The target is the putative ATP-binding subunit ClpC of the ATP-dependent Clp protease from Dictyoglomus, possibly a single domain of it.

Target sequence: MKTLKFRSESIISSAEELVLSFSSPSMDAEHLLLSIINDKNNGACKILKKIGIDLGRIKAELERELKAQKTNQYDLSPISQKVFKILDYAQSFAKEMGKEIIDAEHLLLGILKESTSFASKLLLDNGVSIEKVLKEIKS

Starting nanobody binder, numbered sequentially along the chain: QVQLVESGGGLVQAEGSLRLSCLVSGDIGVFPILGWYRQAPGKQREFVARILLFDKLEYADSVRGRFTISKDNSKKTLYLQMGSLQPEDTAVYYCRLESTNDYWGQGTQVTVSS

Predicted starting complex, target first:
């Protein structure tokens, strides 16, 4: 079994806090994206701003979605299957870029690559694509 | 393909101890979450303990302070050290691996007599 490093461990910890705050059944892509936006000082937010994304609007949409999903039912899984896929993709992106540490921009790419979450669809609907994010990372 | 094999269950007297093992084989993914769950007869399966991301440990309130979860990466084995056992701890104990897929072992019986 292997241990991997995250530069932005606070992003994952903050996503855990959002699960509790919204009474969510498990951590999902929406919590990850909202945590990235709330952190502000990271590579993903810089990229989204350069693309021209209104982070305030995205944040409001994520919060509305999470409030609508509120439940009192306990889920045996603390982390959704989508998040596992997102983390795997993020690691693959970091590796392809010669990085051993997963940063916020790799998580953003992972969300986009997974593609089925509300968070991914919200980003795509606002003009964020893997191609645009990769272009900004390489510039 | 992942396989999980539990061992170490058995019959023990109240206040006794047992150590459960779960041998993990196959491709477990990048960020696996490993844990123990249990199911008593006629009841729903419930969470016992798990190792989260960054090796953060989490326990059910009913076992906190009595049970210890750990792993040995070189042996690909998850452990549950159970102390101060009570009849209420009687159940089938299951090893679980969560990654891009969700895997369960076949379970091991733990019986605590009064």
């Amino acid at each position: 079994m292997k241990t991997l490093k995250f530069r932005s461990e606070s992003i994952i910890s903050s996503a855990e806090e959002l699960v509790l705050s919204f009474s969510s059944p498990s951590m999902d892509a929406e919590h990850l994206l909202l945590s990235i936006i709330n952190d502000k000082n990271n590579g993903a937010c810089k990229i989204l701003k350069k693309i021209g994304i209104d982070l305030g609007r995205i944040k409001a949409e994520l919060e509305r979605e999470l409030k609508a999903q509120k439940t009192n039912q306990y889920d045996l899984s603390p982390i959704s299957q989508k998040v596992f896929k997102i983390l795997d993709y993020a690691q693959s992106f970091a590796k392809e870029m010669g990085k051993e540490i997963i940063d916020a921009e790799h998580l953003l790419l992972g969300i986009l690559k997974e593609s089925t979450s509300f968070a991914s669809k919200l980003l795509l609907d606002n003009g964020v694509s893997i191609e645009k994010v990769l272009k900004e990372i390489k510039s | 393909q992942v396989q999980l094999v539990e061992s170490g269950g058995g019959l023990v007297q109240a206040e006794g101890s047992l150590r459960l093992s779960c041998l993990v084989s196959g491709d477990i993914g990048v960020f696996p979450i490993l844990g123990w769950y249990r199911q008593a007869p006629g009841k729903q399966r419930e969470f016992v303990a798990r190792i989260l991301l960054f090796d953060k440990l989490e326990y059910a309130d009913s076992v906190r302070g009595r049970f210890t979860i750990s792993k040995d990466n070189s042996k690909k084995t998850l452990y549950l050290q159970m102390g101060s056992l009570q009849p209420e701890d009687t159940a089938v104990y299951y090893c679980r691996l969560e990654s891009t897929n969700d895997y369960w072992g076949q379970g091991t019986q733990v019986t605590v007599s009064s």

All structures and binding effects below were computed, and none was measured in an experiment.

## Trial 1

Predicted binding was weaker with p.Arg96Lys/p.Ser99Asp. In the binder's CDR3, Arg96 had hydrogen-bonded to target Ser77 and the Leu76 backbone, and the Ser99 backbone to target Gln81. The variant could not be placed reliably, so its contacts offered no explanation. The starting design remained the baseline.

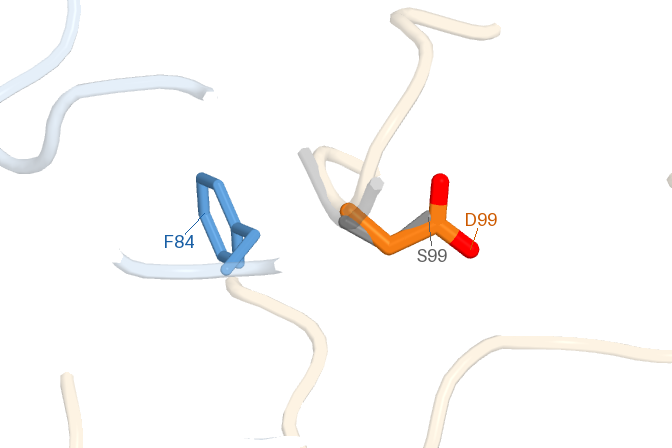
Close-up of p.Ser99Asp with target Phe84, showing the old side chain in gray, the new one in orange and the target in blue. Dashes in these pictures mark polar contacts in a single prediction; only those that persist from model to model count as bonds in the text.

## Trial 2

With p.Ile33Leu/p.Leu34Ile, predicted binding was essentially unchanged. In CDR1, Leu33 kept the contacts with target Ile79 and Phe84 and added Pro78, while residue 34 still lay against target Met1. Exchanging these isomers preserved size and hydrophobicity, which probably explained the tolerance. Neither mutation was kept.

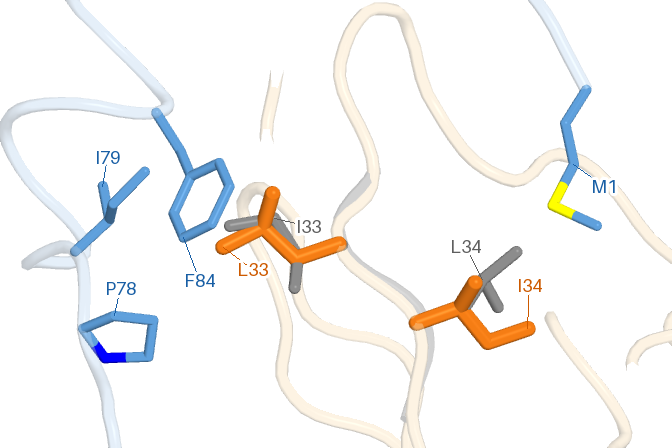
The p.Ile33Leu/p.Leu34Ile pair with target Met1, Pro78, Ile79 and Phe84.

## Trial 3

The modelled interface improved with p.Leu52Phe/p.Asn101Gly, which became the baseline. In CDR2, Leu52 had rested on target Pro78, and the larger ring also reached Glu16 and Ile79. CDR3 residue 101 only grazed target Gln81 before and after. Binder Glu58 came near the like-charged target Glu16, and several contacts with target Met1 disappeared. Broader packing may have helped, but neither mutation was tested alone.

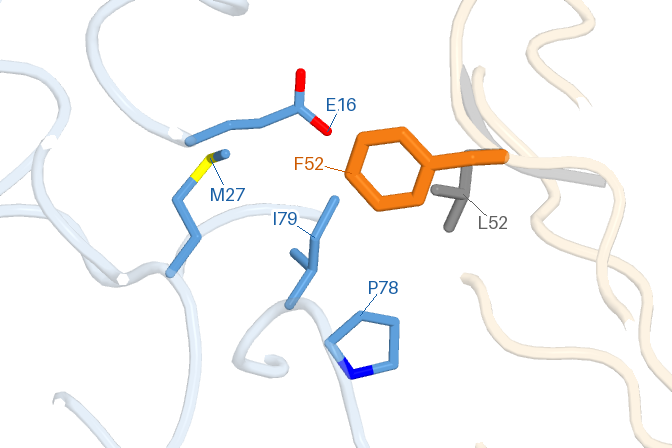
The p.Leu52Phe site with target Glu16, Met27, Pro78 and Ile79.

## Trial 4

The pair p.Pro32His/p.Glu98Leu was predicted to stabilize the complex, and both were carried forward. In CDR1, His32 brushed target Phe84, where proline had made no lasting contact. In CDR3, Leu98 retained the glutamate's contact with Phe84 and added target Pro78. Binder Phe31 also gained contact with target Gln91, and the binder's Thr100 backbone hydrogen-bonded to Gln81. Leucine plausibly suited this nonpolar patch better than a carboxylate, although its share of the gain was unknown.

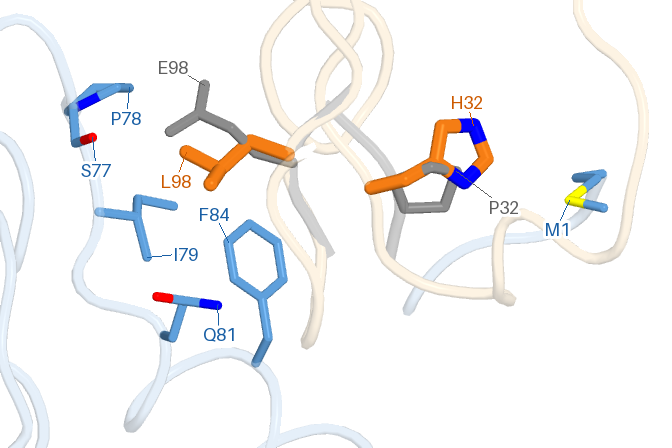
The p.Pro32His/p.Glu98Leu pair with target Met1, Ser77, Pro78, Ile79, Gln81 and Phe84.

## Trial 5

Predicted binding was greatly reduced by p.Ile28Leu/p.Gly101Leu, and the baseline stood. CDR1 residue 28 gained a contact with target Met1, while CDR3 residue 101 traded a marginal contact with target Gln81 for one with Pro78. The binder shifted: its Ile33 left target Ile79 and Phe84 for Leu76, and its Phe31 lost Gln91. New contacts, including a hydrogen bond from binder Tyr37 to target Asp75, apparently did not compensate. Bulk in place of glycine may have forced the move.

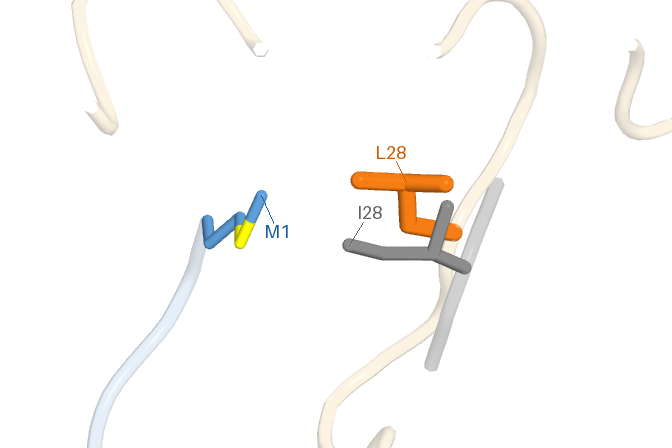
The p.Ile28Leu site with target Met1, the old binder laid onto the new pose.

## Trial 6

The p.His32Arg/p.Arg50Thr variant came out far behind in the prediction and was dropped. Residue 32 still only skimmed target Phe84. In CDR2, Arg50 had lain against target Pro78, whereas Thr50 made no persistent contact, and binder Phe52 lost target Glu16. Threonine was probably too short to reach the target loop, though the new charge at 32 could also have contributed.

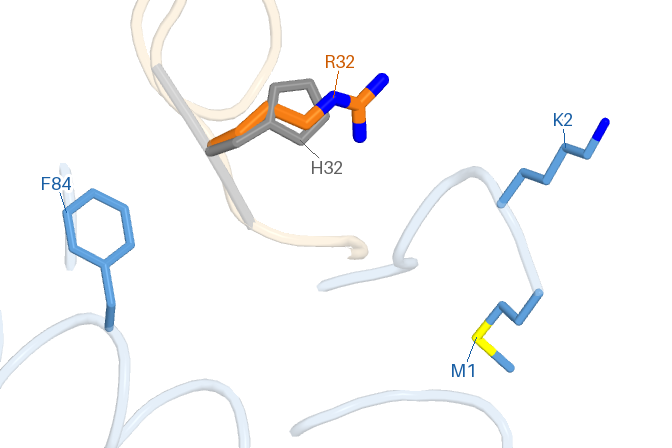
The p.His32Arg site with target Met1, Lys2 and Phe84.

## Trial 7

With p.Phe54Tyr/p.Thr100Val, the modelled interface deteriorated sharply. CDR2 Phe54 had sat against Glu9 and Ile12 on a target helix. CDR3 Thr100 had contacted target Phe84 and Lys85, with a backbone hydrogen bond to Gln81. One mutation added a hydroxyl and the other removed one, but no dependable pose emerged to show which mattered. The baseline was retained.

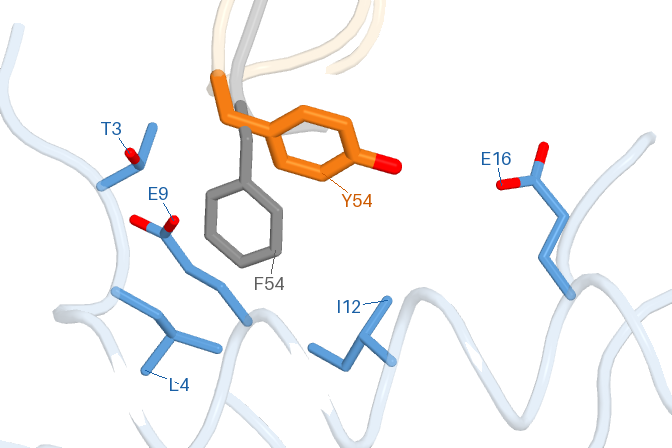
The p.Phe54Tyr variant laid onto the earlier design's pose, with target Thr3, Leu4, Glu9, Ile12 and Glu16.

## Trial 8

Predicted binding was much weaker for p.Arg50Lys/p.Lys56Tyr, so both CDR2 mutations were discarded. Lys50 kept arginine's charge but scarcely reached target Pro78. Lys56 had formed a salt bridge with target Glu16, while the neutral Tyr56 only brushed Glu9 and Ser13. Losing the charge pair beside this acidic helix, the packing at 50, or both could account for the decline.

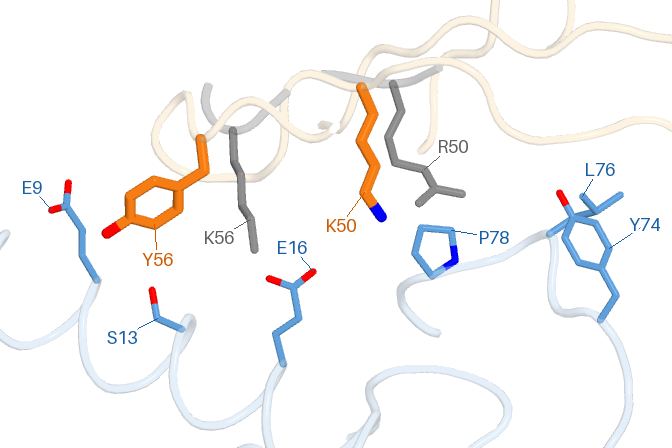
The p.Arg50Lys/p.Lys56Tyr pair with target Glu9, Ser13, Glu16, Tyr74, Leu76 and Pro78.

## Trial 9

On its own, p.Thr100Leu was predicted to destabilize the complex severely, and it was not kept. Leu100 touched target Gln81 and Phe84 but lost threonine's Lys85 contact and backbone hydrogen bond. The binder moved, its Ile33 again leaving target Ile79 and Phe84 for Leu76, and its Phe31 exchanging Gln91 for Met27 and Ile79. Together with the valine in trial 7, this suggested that a small polar residue suited position 100 better than a purely hydrophobic one.

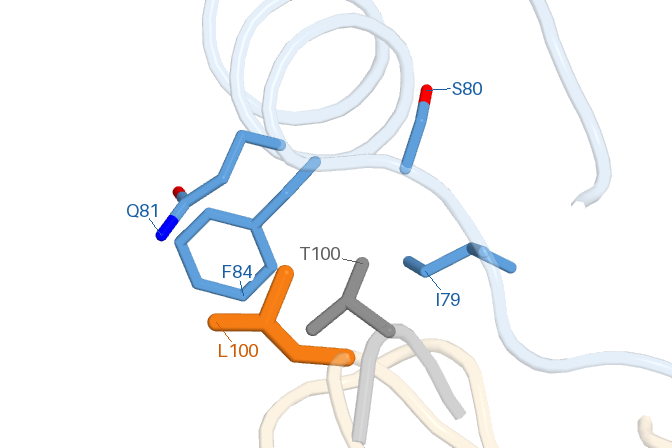
The p.Thr100Leu site with target Ile79, Ser80, Gln81 and Phe84, the old binder laid onto the new pose.

## Trial 10

The p.Gly29Pro/p.Phe52Leu variant came out ahead in the prediction and became the baseline. CDR1 residue 29 had no sustained target contact in either form. The restored Leu52 kept target Pro78 but gave up its close packing with Glu16 and Ile79, and binder Glu58 no longer sat near Glu16. Relief of that repulsion, or stiffening of CDR1 by proline, may have outweighed the lost packing.

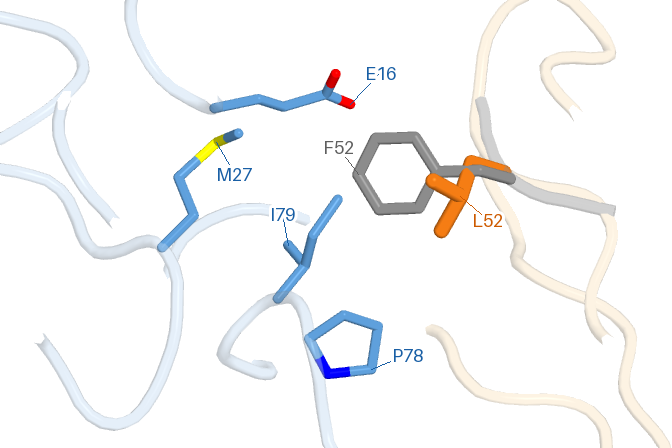
The p.Phe52Leu site with target Glu16, Met27, Pro78 and Ile79.

## Trial 11

Predicted binding was reduced by p.Ser99Thr, leaving the baseline in place. Both residues made only glancing contact with target Gln81 and Phe84, so the contacts did not explain the result. The branched side chain may have suited the CDR3 conformation less well.

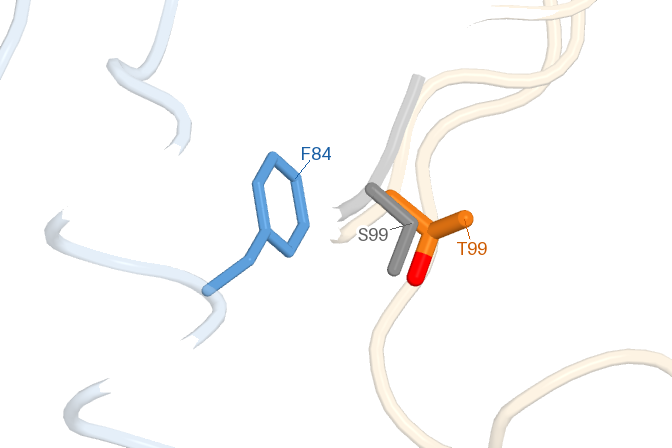
The p.Ser99Thr site with target Phe84.

## Trial 12

The modelled interface deteriorated with p.Val30Gln/p.Arg96His, which was set aside. In CDR1, Val30 had lightly touched target Leu4 and Gln91, while the longer, polar Gln30 lay against Lys2 and hydrogen-bonded to Gln91. His96 lost arginine's hydrogen bonds to target Leu76 and Ser77, and the bond from the binder's Thr100 backbone to Gln81 also went. The added hydrogen bond did not secure a gain, but the cost could not be assigned to either mutation.

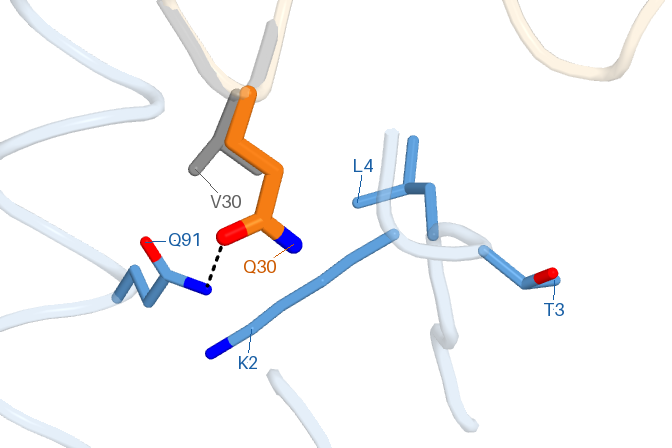
The p.Val30Gln site with target Lys2, Thr3, Leu4 and Gln91.

## Trial 13

The single mutation p.Leu53Gln made predicted binding far weaker and was rejected. CDR2 Leu53 had nestled against target Ile79, whereas glutamine found no stable partner. A polar amide was probably a poor match for this hydrophobic surface.

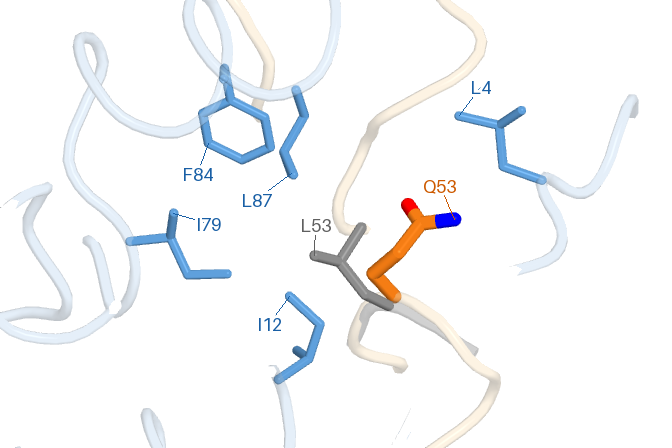
The p.Leu53Gln site with target Leu4, Ile12, Ile79, Phe84 and Leu87.

## Trial 14

Predicted binding was stronger with p.Arg96Ser, which joined the baseline. Serine made no lasting target contact, giving up the hydrogen bonds to Leu76 and Ser77. Binder Ile33 gained target Pro78, but binder Leu52 lost Pro78, Leu98 lost Phe84, and Thr100 lost its bond to Gln81. These contacts did not readily explain the gain. A small residue may have relieved crowding in a way lysine and histidine could not, although both had been tested alongside other mutations.

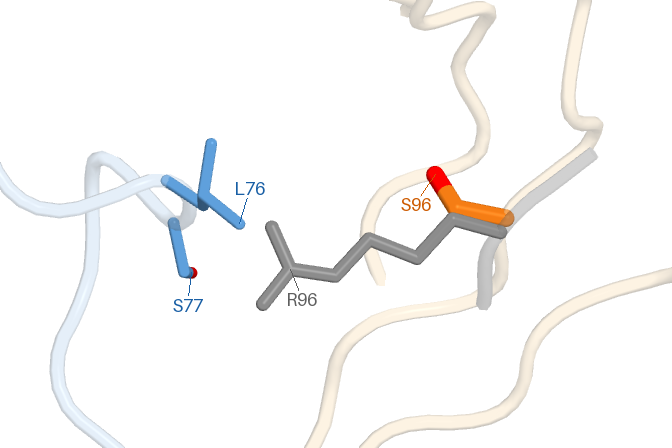
The p.Arg96Ser site with target Leu76 and Ser77.

## Trial 15

The pair p.Leu52Met/p.Phe54Val came out behind in the prediction and was not adopted. Met52 settled against target Pro78 and Ile79, where leucine had only grazed Glu16 and Pro78. Val54 kept target Ile12 but lost the ring's contacts with Leu4 and Glu9. Binder Arg50 lost its hydrogen bond to the target Leu76 backbone, while new contacts formed with target Met1 and Leu87. The smaller side chain at 54 plausibly covered too little of the helix.

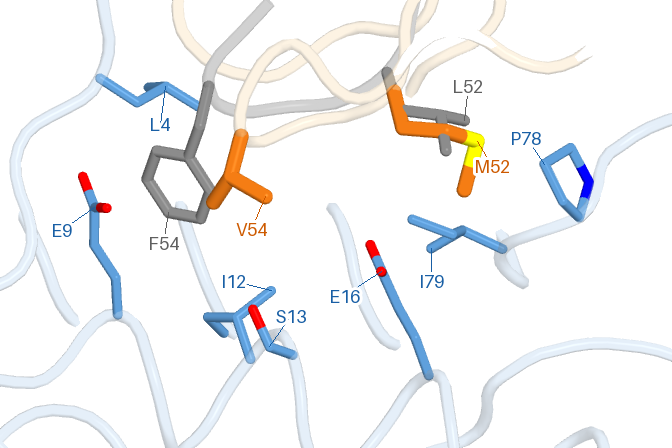
The p.Leu52Met/p.Phe54Val pair with target Leu4, Glu9, Ile12, Ser13, Glu16, Pro78 and Ile79.

## Final design

The best design came from trial 14 and carried p.Gly29Pro/p.Pro32His/p.Arg96Ser/p.Glu98Leu/p.Asn101Gly. Its predicted binding was far stronger than that of the start, and its interface was modelled with confidence.

Final sequence: QVQLVESGGGLVQAEGSLRLSCLVSGDIPVFHILGWYRQAPGKQREFVARILLFDKLEYADSVRGRFTISKDNSKKTLYLQMGSLQPEDTAVYYCSLLSTGDYWGQGTQVTVSS

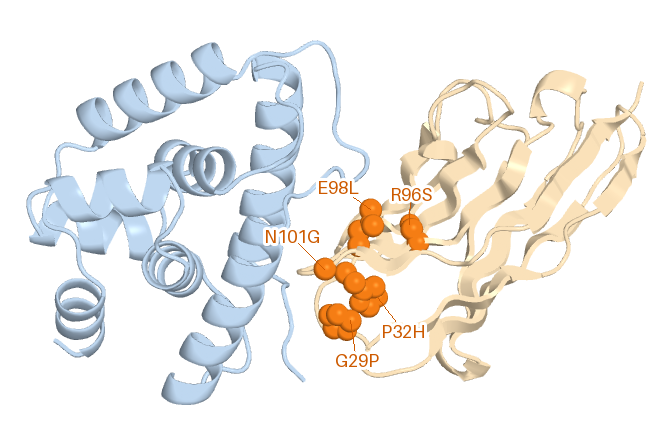
The whole final complex, with the target pale blue, the binder pale orange and side chains differing from the start as orange spheres.

## What the predictions favored

The predictions favored hydrophobic side chains at the core: binder Phe31 against target Leu4 and the helix from Phe84 to Gln91, Ile33 over Pro78, Ile79 and Phe84, Leu53 on Ile79, and Phe54 against Leu4, Glu9 and Ile12. Binder Tyr37 and Arg50 hydrogen-bonded to the target Leu76 backbone, with Trp104 and Leu98 against Leu76 and Ser77. The positively charged binder Lys56 paired with target Glu16.

In CDR3, single mutations supported small polar residues: serine at 96 and 99, and threonine at 100 beside target Phe84 and Lys85. The clearest changes to avoid were glutamine at 53 and leucine at 100. Replacing Arg50, Phe54 or Lys56, or enlarging Gly101, was also disfavored, though only in paired mutations. Extra contacts were no guarantee of better predicted binding, especially when the binder shifted away from target Ile79 and Phe84.